The target is a DUF1236 domain-containing protein from Agrobacterium, or possibly one domain of it.

Target sequence: MPGSSKTKTETTGTAGATNGDVSGSPSAATKEQKSGSQVNVNVTTEQRTEIRNVIIENKVEPVRPTFSISVGTAVPRTVRLHKLPARVIQIVPQYRDYEYIVLADERIIIIDPATYEIVYVLTI

Starting binder sequence: SLLAEMRRLLPRADPDRRPSARRTLDRYEAMERAGDPEARRFIREFYGRFPRALARRDAELAAAQ

Here is the predicted structure of the unmutated complex.
């Protein structure tokens, strides 16, 4: 019993696209993400310290960045990424698909290798 | 769903990044199936990155022509 009736609905398109005024309100725009980095899991200060210590003991070559250090920045494809040590994944299992670099100023940058974008900056 | 949409986009990914993207999508699907309360958040965050990365790759390929 085919119950499909094909109804061709011609909706007269009112220009519903553009009550955005979104372009007109960058200063009046509400930020939709009010708090909490969405990729930043709840990591205690003690856990952050342990993560840093484990990564520093790996002694990877530091990078002097030619790019901005902020979440969402795409890192150049020429930068070598390093797999997170297993101990780090034990502490933060949500990072298991991410990789990292260490900067010359000792900041640790967590990067999504699928997109080469920075997802977290560990400062300490 | 956002996961299904991003799976449809996988062939557009850089071949050397496509395996990483596939693993991420598979893991997020498993998180949803397991009822992980963070699954929706990670999926939405990746949806903010993955299409943008595809656009960057397309622009890089066009510039390399």
């Amino acid at each position: 019993m085919p119950g499909s009736s094909k109804t061709k609905t011609e909706t007269t398109g009112t220009a519903g696209a553009t009550n955005g005024d979104v372009s007109g309100s960058p200063s009046a725009a509400t930020k939709e993400q009010k708090s909490g980095s969405q990729v930043n899991v709840n990591v205690t200060t003690e856990q952050r310290t342990e993560i840093r210590n484990v990564i520093i003991e790996n002694k990877v070559e530091p990078v002097r960045p030619t790019f901005s250090i902020s979440v969402g920045t795409a890192v150049p494809r020429t930068v070598r990424l390093h797999k997170l040590p297993a101990r780090v994944i034990q502490i933060v299992p949500q990072y298991r698909d991410y990789e990292y670099i260490v900067l010359a100023d000792e900041r640790i940058i967590i990067i999504d290798p699928a997109t080469y974008e920075i997802v977290y900056v560990l400062t300490i | 769903s956002l996961l299904a949409e991003m799976r449809r986009l996988l062939p557009r990914a850089d071949p050397d990044r496509r395996p990483s993207a596939r693993r991420t999508l598979d893991r997020y699907e498993a998180m949803e199936r397991a009822g992980d309360p963070e699954a929706r958040r990670f999926i939405r965050e990746f949806y903010g990155r993955f299409p943008r990365a595809l656009a960057r790759r397309d622009a890089e390929l066009a510039a390399a022509q």

All structures and binding effects described here are computed predictions, not laboratory measurements.

## Step 1

The starting design, the initial reference, receives R27E and E45Q. Binder Arg27 forms a salt bridge with target Asp97 and lies against the like-charged Arg96, while binder Glu45 touches target Val39. The short version: much worse predicted binding. The variant has no reliable placement, possibly because Glu27 puts a negative charge beside Asp97.

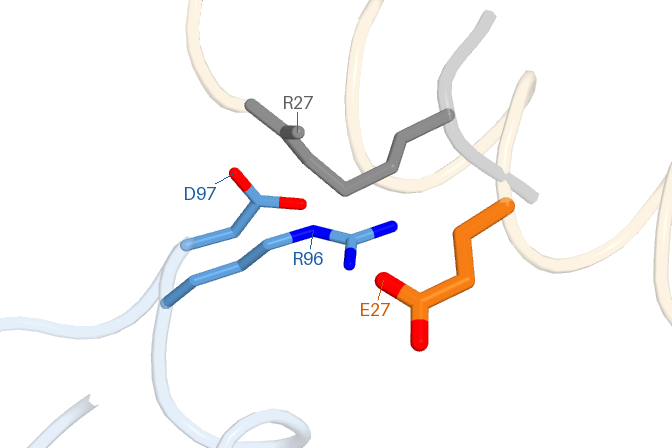
R27E near target Arg96 and Asp97, with the old side chain gray, the new one orange and target residues blue. These views use one predicted model apiece and draw its polar contacts as dashes; some don't hold up in repeat predictions, and the text doesn't count them.

## Step 2

R27E is paired with E5R, in the binder's first helix, where Glu5 has no lasting target contact. The pair is predicted to be strongly unfavorable for binding. No dependable complex emerges. Since position 5 lies outside the interface, losing the bridge to target Asp97 is the likelier cause.

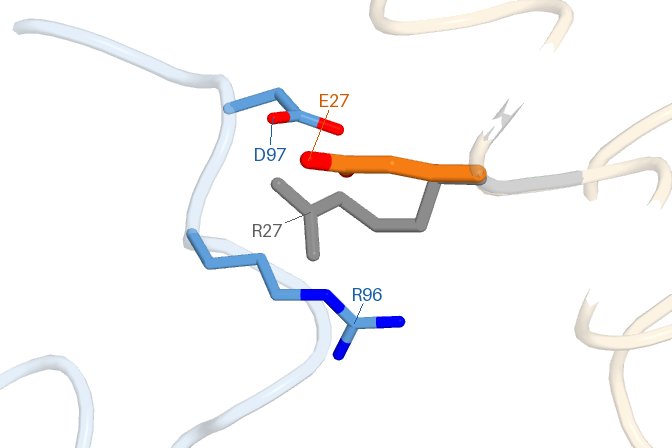
R27E beside target Arg96 and Asp97.

## Step 3

R52E and A53Q alter neighbors in the binder's third helix: Arg52 pairs with target Glu117, and Ala53 rests on target Thr115. Against the reference, the computed outcome is sharply negative for binding. The docking becomes uncertain. Glu52 would repel its former partner, and glutamine may not fit where alanine does.

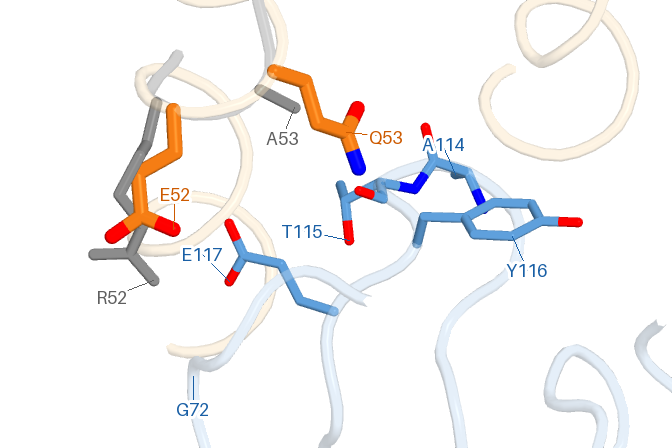
R52E and A53Q near target Thr115 and Glu117.

## Step 4

F46L and F50T replace two rings in the binder's third helix, which cover target Ala114 and Thr115, respectively. The variant is predicted to lower affinity greatly. Its position on the target is unresolved. Both replacements are smaller and may leave this target loop poorly covered.

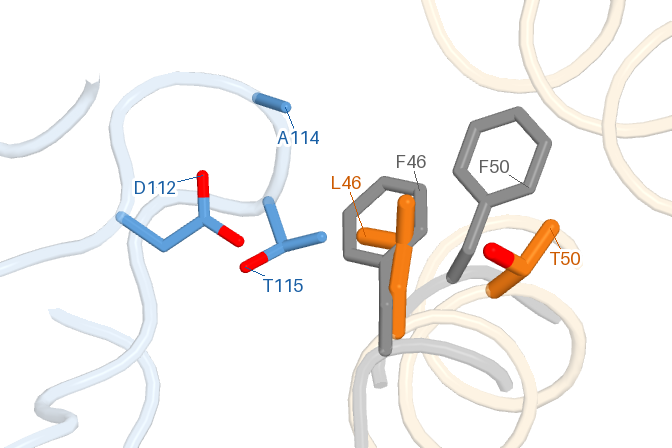
F46L and F50T near target Asp112, Ala114 and Thr115.

## Step 5

R41E and A53I change binder Arg41, which hydrogen-bonds to the backbone of target Gln38, and the alanine against target Thr115. The predicted result is much weaker binding. No clear binding mode is found. Glutamate cannot donate that hydrogen bond, and branched isoleucine may crowd Thr115, but the effects cannot be separated.

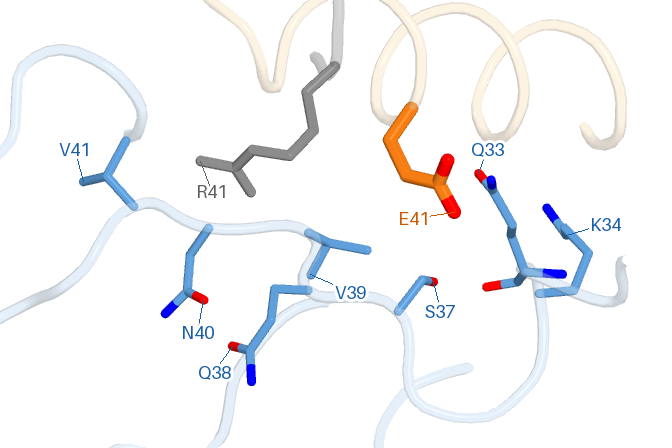
R41E near target Ser37, Gln38 and Val39.

## Step 6

R17Y and E45Y introduce tyrosines where binder Arg17, in the second helix, leans on target Tyr116 and binder Glu45 meets target Val39. The mutations are modelled as highly unfavorable for binding. The complex is poorly defined; rigid rings may fit these sites less well than flexible, charged side chains.

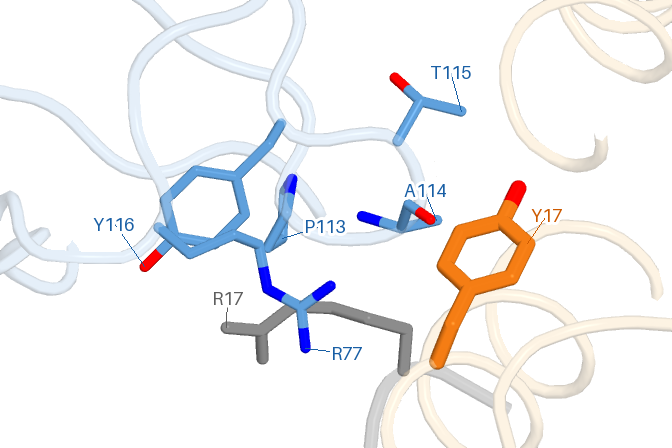
R17Y near target Arg77, Pro113 and Tyr116.

## Step 7

R52W and R56Y replace two binder arginines that bridge to target Glu117. Arg56 also touches target Ala74 and hydrogen-bonds to the Thr115 backbone. The computed outcome is strongly negative for binding relative to the reference. The variant lacks a credible pose, plausibly because neither aromatic residue can balance the charge of Glu117.

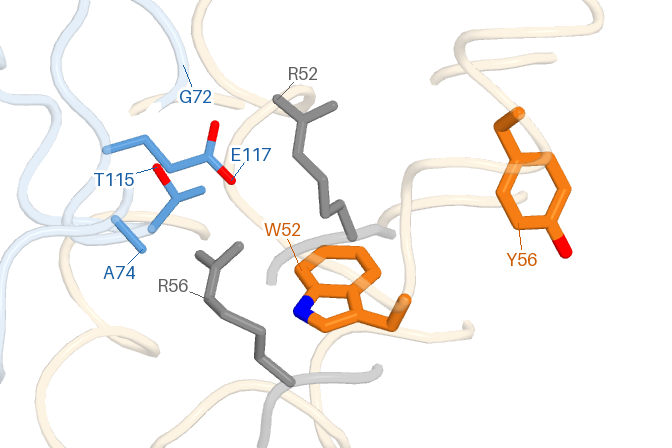
R52W and R56Y near target Ala74, Thr115 and Glu117.

## Step 8

D14K and R52L act on two salt bridges, from binder loop residue Asp14 to target Arg77 and from binder Arg52 to target Glu117. The variant is predicted to cut affinity severely. Its placement is indeterminate. Lysine would repel Arg77, and leucine offers Glu117 no charge, so both mutations may contribute.

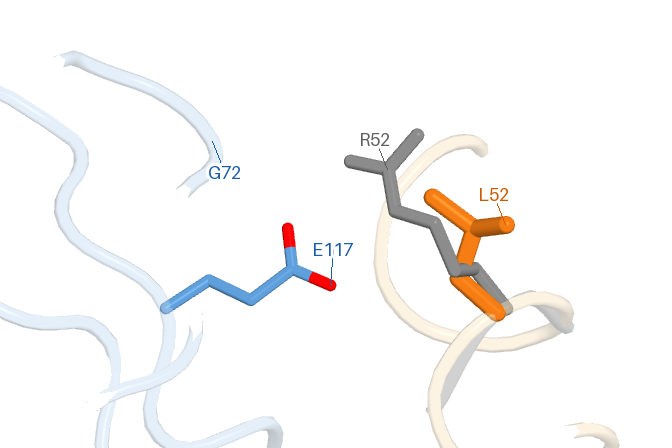
R52L near target Gly72 and Glu117.

## Step 9

R17F and F42S change binder Arg17, against target Tyr116, and binder Phe42, which covers target Val39 and Gln94. In short, binding is expected to be far worse. No trustworthy arrangement results. Serine gives up most of the nonpolar surface at position 42, and phenylalanine may be a poor substitute for the flexible arginine.

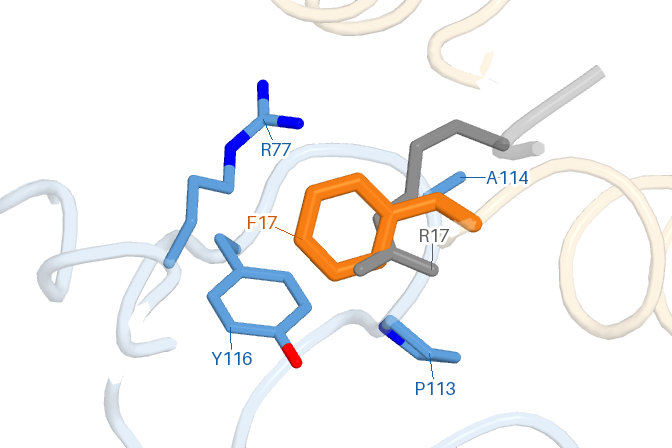
R17F near target Arg77, Ala114 and Tyr116.

## Step 10

A21G and F50Y modify binder Ala21, which grazes target Ala114, and binder Phe50, on target Thr115. The pair is predicted to be very unfavorable for binding. The pose is uncertain, and the contacts do not explain so large an effect. Glycine may loosen the second helix, or the added hydroxyl may be hard to accommodate.

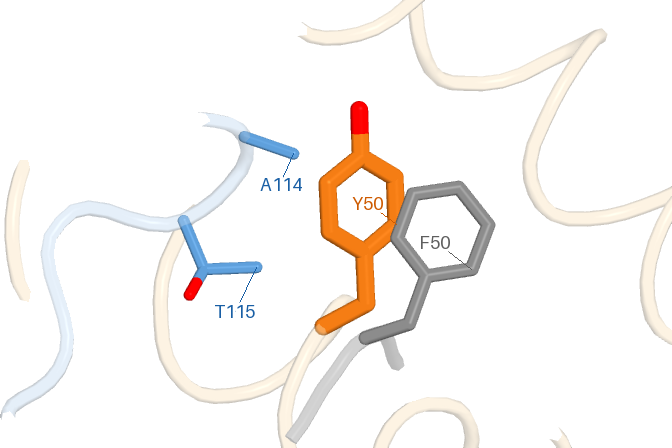
F50Y near target Ala114 and Thr115.

## Step 11

E45D and R49N shorten two binder side chains. Glu45 touches target Val39, while Arg49 bridges to target Asp112 and lies across Thr115, Glu117 and Val119. Computed against the reference, the outcome is heavily negative for binding. The variant does not dock convincingly. Asparagine probably lacks the reach and charge needed in this acidic patch, though E45D may contribute.

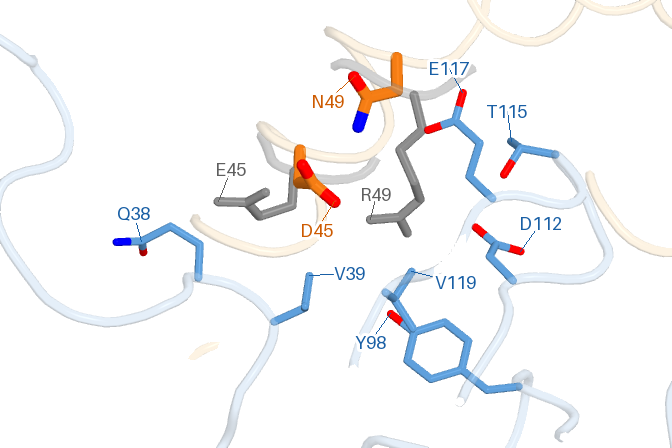
E45D and R49N near target Val39, Asp112 and Glu117.

## Step 12

F42W enlarges the binder ring on target Val39 and Gln94, alongside R27E at the salt bridge to target Asp97. The variant is expected to have much lower affinity. No reliable complex forms in the prediction. All three variants carrying R27E share this outcome, so little can be inferred about tryptophan.

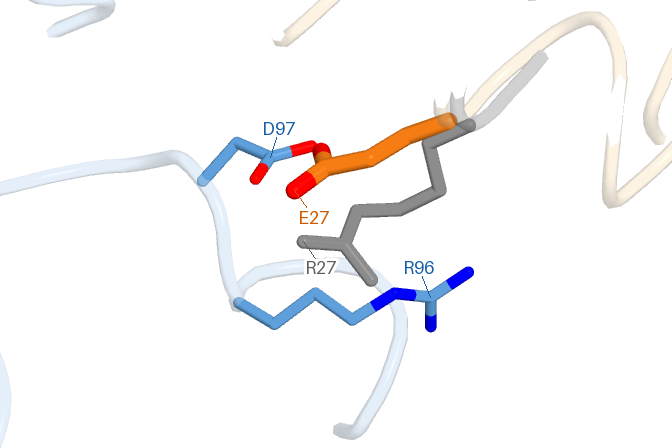
R27E next to target Arg96 and Asp97.

## Step 13

Y28F removes the hydroxyl from binder Tyr28, which only brushes target Tyr98, and R52L replaces a partner of target Glu117. The short version: binding is predicted to be far weaker. The binding mode is again unresolved. Y28F is conservative, making the lost salt bridge the more plausible cause, consistent with steps 3, 7 and 8.

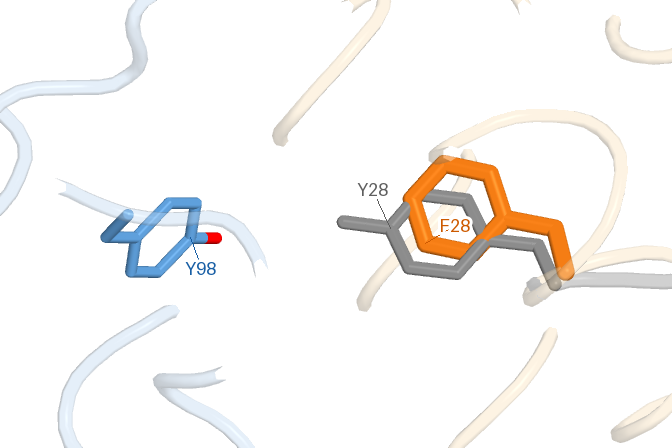
Y28F beside target Tyr98.

## Step 14

R27L and E60L put leucines in place of binder Arg27 and Glu60, which pair with target Asp97 and Arg77, respectively. The combination is predicted to be unfavorable for binding. The binder adopts a different pose, with Leu27 against target Gln94, Tyr95, Tyr98 and Val119, and Leu60 making no persistent contact. The new packing apparently does not make up for the lost salt bridges.

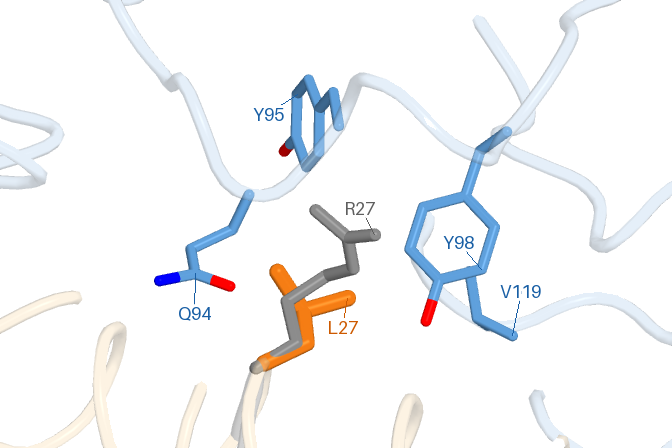
R27L near target Gln94, Tyr95, Tyr98 and Val119.

## Step 15

E38L and F42M lie one turn apart in the binder's third helix. Glu38 has no consistent target contact, and Phe42 covers target Val39 and Gln94. The computed outcome is strongly positive for binding, and this variant becomes the reference.

Leu38 now rests against target Gln94, while Met42 keeps both of the phenylalanine's contacts. Leucine probably extends the nonpolar surface, and flexible methionine may mold to the site while supplying bulk that serine lacks. Neither mutation is tested alone, so the gain belongs to the pair.

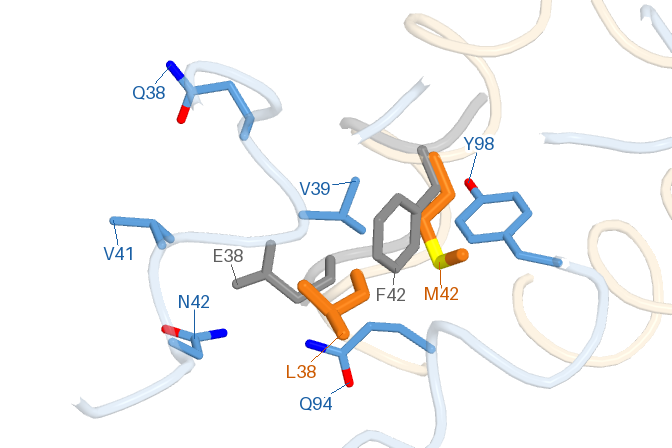
E38L and F42M near target Val39, Gln94 and Tyr98.

## Step 16

R17V and R27Y are made on the new reference. Here binder Arg17 hydrogen-bonds to the backbone of target Pro113 and touches Ala114 and Tyr116, while binder Arg27 still pairs with target Asp97. The variant is predicted to reduce affinity sharply. It has no well-defined pose. Valine cannot make that side-chain hydrogen bond, nor tyrosine the salt bridge, and either loss could matter.

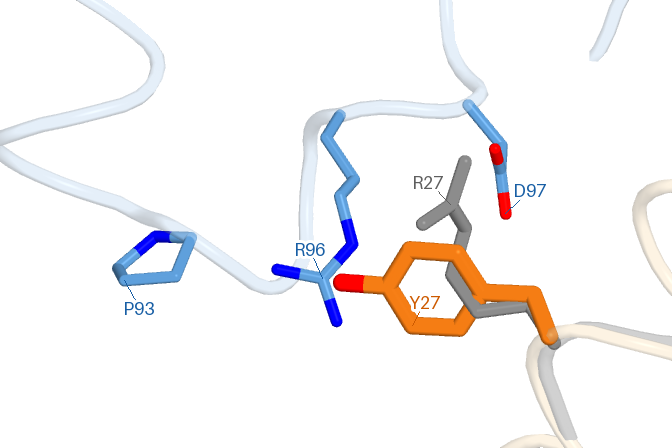
R27Y near target Pro93, Arg96 and Asp97.

## Step 17

T24Y and R52N change binder Thr24, in light contact with target Asp97 and Ala114 from the second helix, and the arginine paired with target Glu117. Binding is expected to be much worse. The placement is unreliable. Tyrosine may be too large, but every variant lacking Arg52 fares similarly, so its own effect remains unknown.

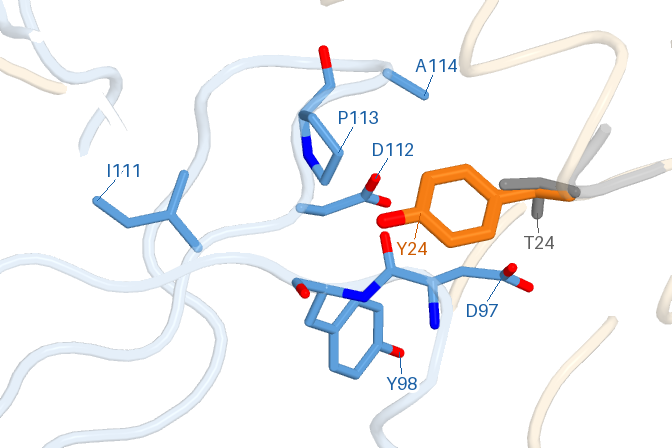
T24Y near target Asp97, Tyr98, Asp112 and Ala114.

## Step 18

T24H and R41Q replace the lightly engaged binder Thr24 and binder Arg41, which in this reference lies against target Gln38. The pair is predicted to be favorable for binding and is carried forward.

His24 contacts target Asp97, Tyr98 and Asp112, and hydrogen-bonds to Asp112, whereas Gln41 only skims target Gln38 and Val39. Binder Arg23 now packs against Asp97 in place of Arg27, which keeps its salt bridge. A compact ring able to donate a hydrogen bond plausibly suits this acidic site, although a contribution from R41Q cannot be excluded.

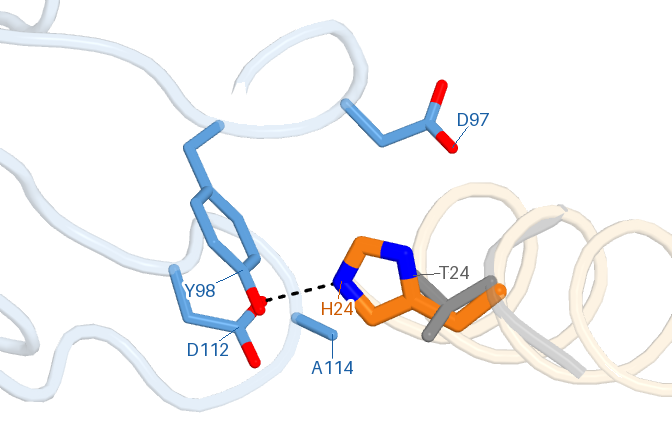
T24H near target Asp97, Tyr98, Asp112 and Ala114.

## Final design and target preferences

The best design overall carries T24H, E38L, R41Q and F42M. It is predicted to bind far better than the starting design, with a confidently modelled interface.

Final binder sequence: SLLAEMRRLLPRADPDRRPSARRHLDRYEAMERAGDPLARQMIREFYGRFPRALARRDAELAAAQ

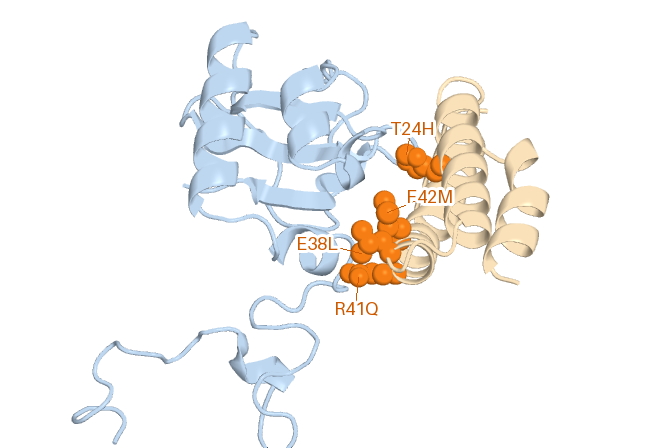
The final complex, with the target pale blue, the binder pale orange and side chains that differ from the start as orange spheres.

Because mutations come in pairs, preferences at single positions are inferences. The predictions favor long, positive binder side chains facing the target's acidic residues: Arg27 at Asp97, Arg49 at Asp112, and Arg52 and Arg56 at Glu117. The evidence is most consistent for Arg27 and Arg52. They also favor keeping binder Asp14 opposite target Arg77, and binder Arg17 within hydrogen-bonding reach of the target Pro113 backbone.

Around target Ala114 and Thr115, the favored binder keeps small residues at Ser20 and Ala53, along with Phe46 and Phe50, although Phe50 is not among the final contacts. The predicted gains accompany medium-sized nonpolar residues, Leu38 and Met42, against target Gln94, and a hydrogen-bonding His24 beside target Asp112. Binder position 41 accepts glutamine in that setting.

The predictions disfavor reversing or removing the charges in the main salt bridges, even in exchange for new packing. They also argue, less firmly, against aromatic residues or valine at binder position 17, a small polar residue at 42, and added bulk at 53.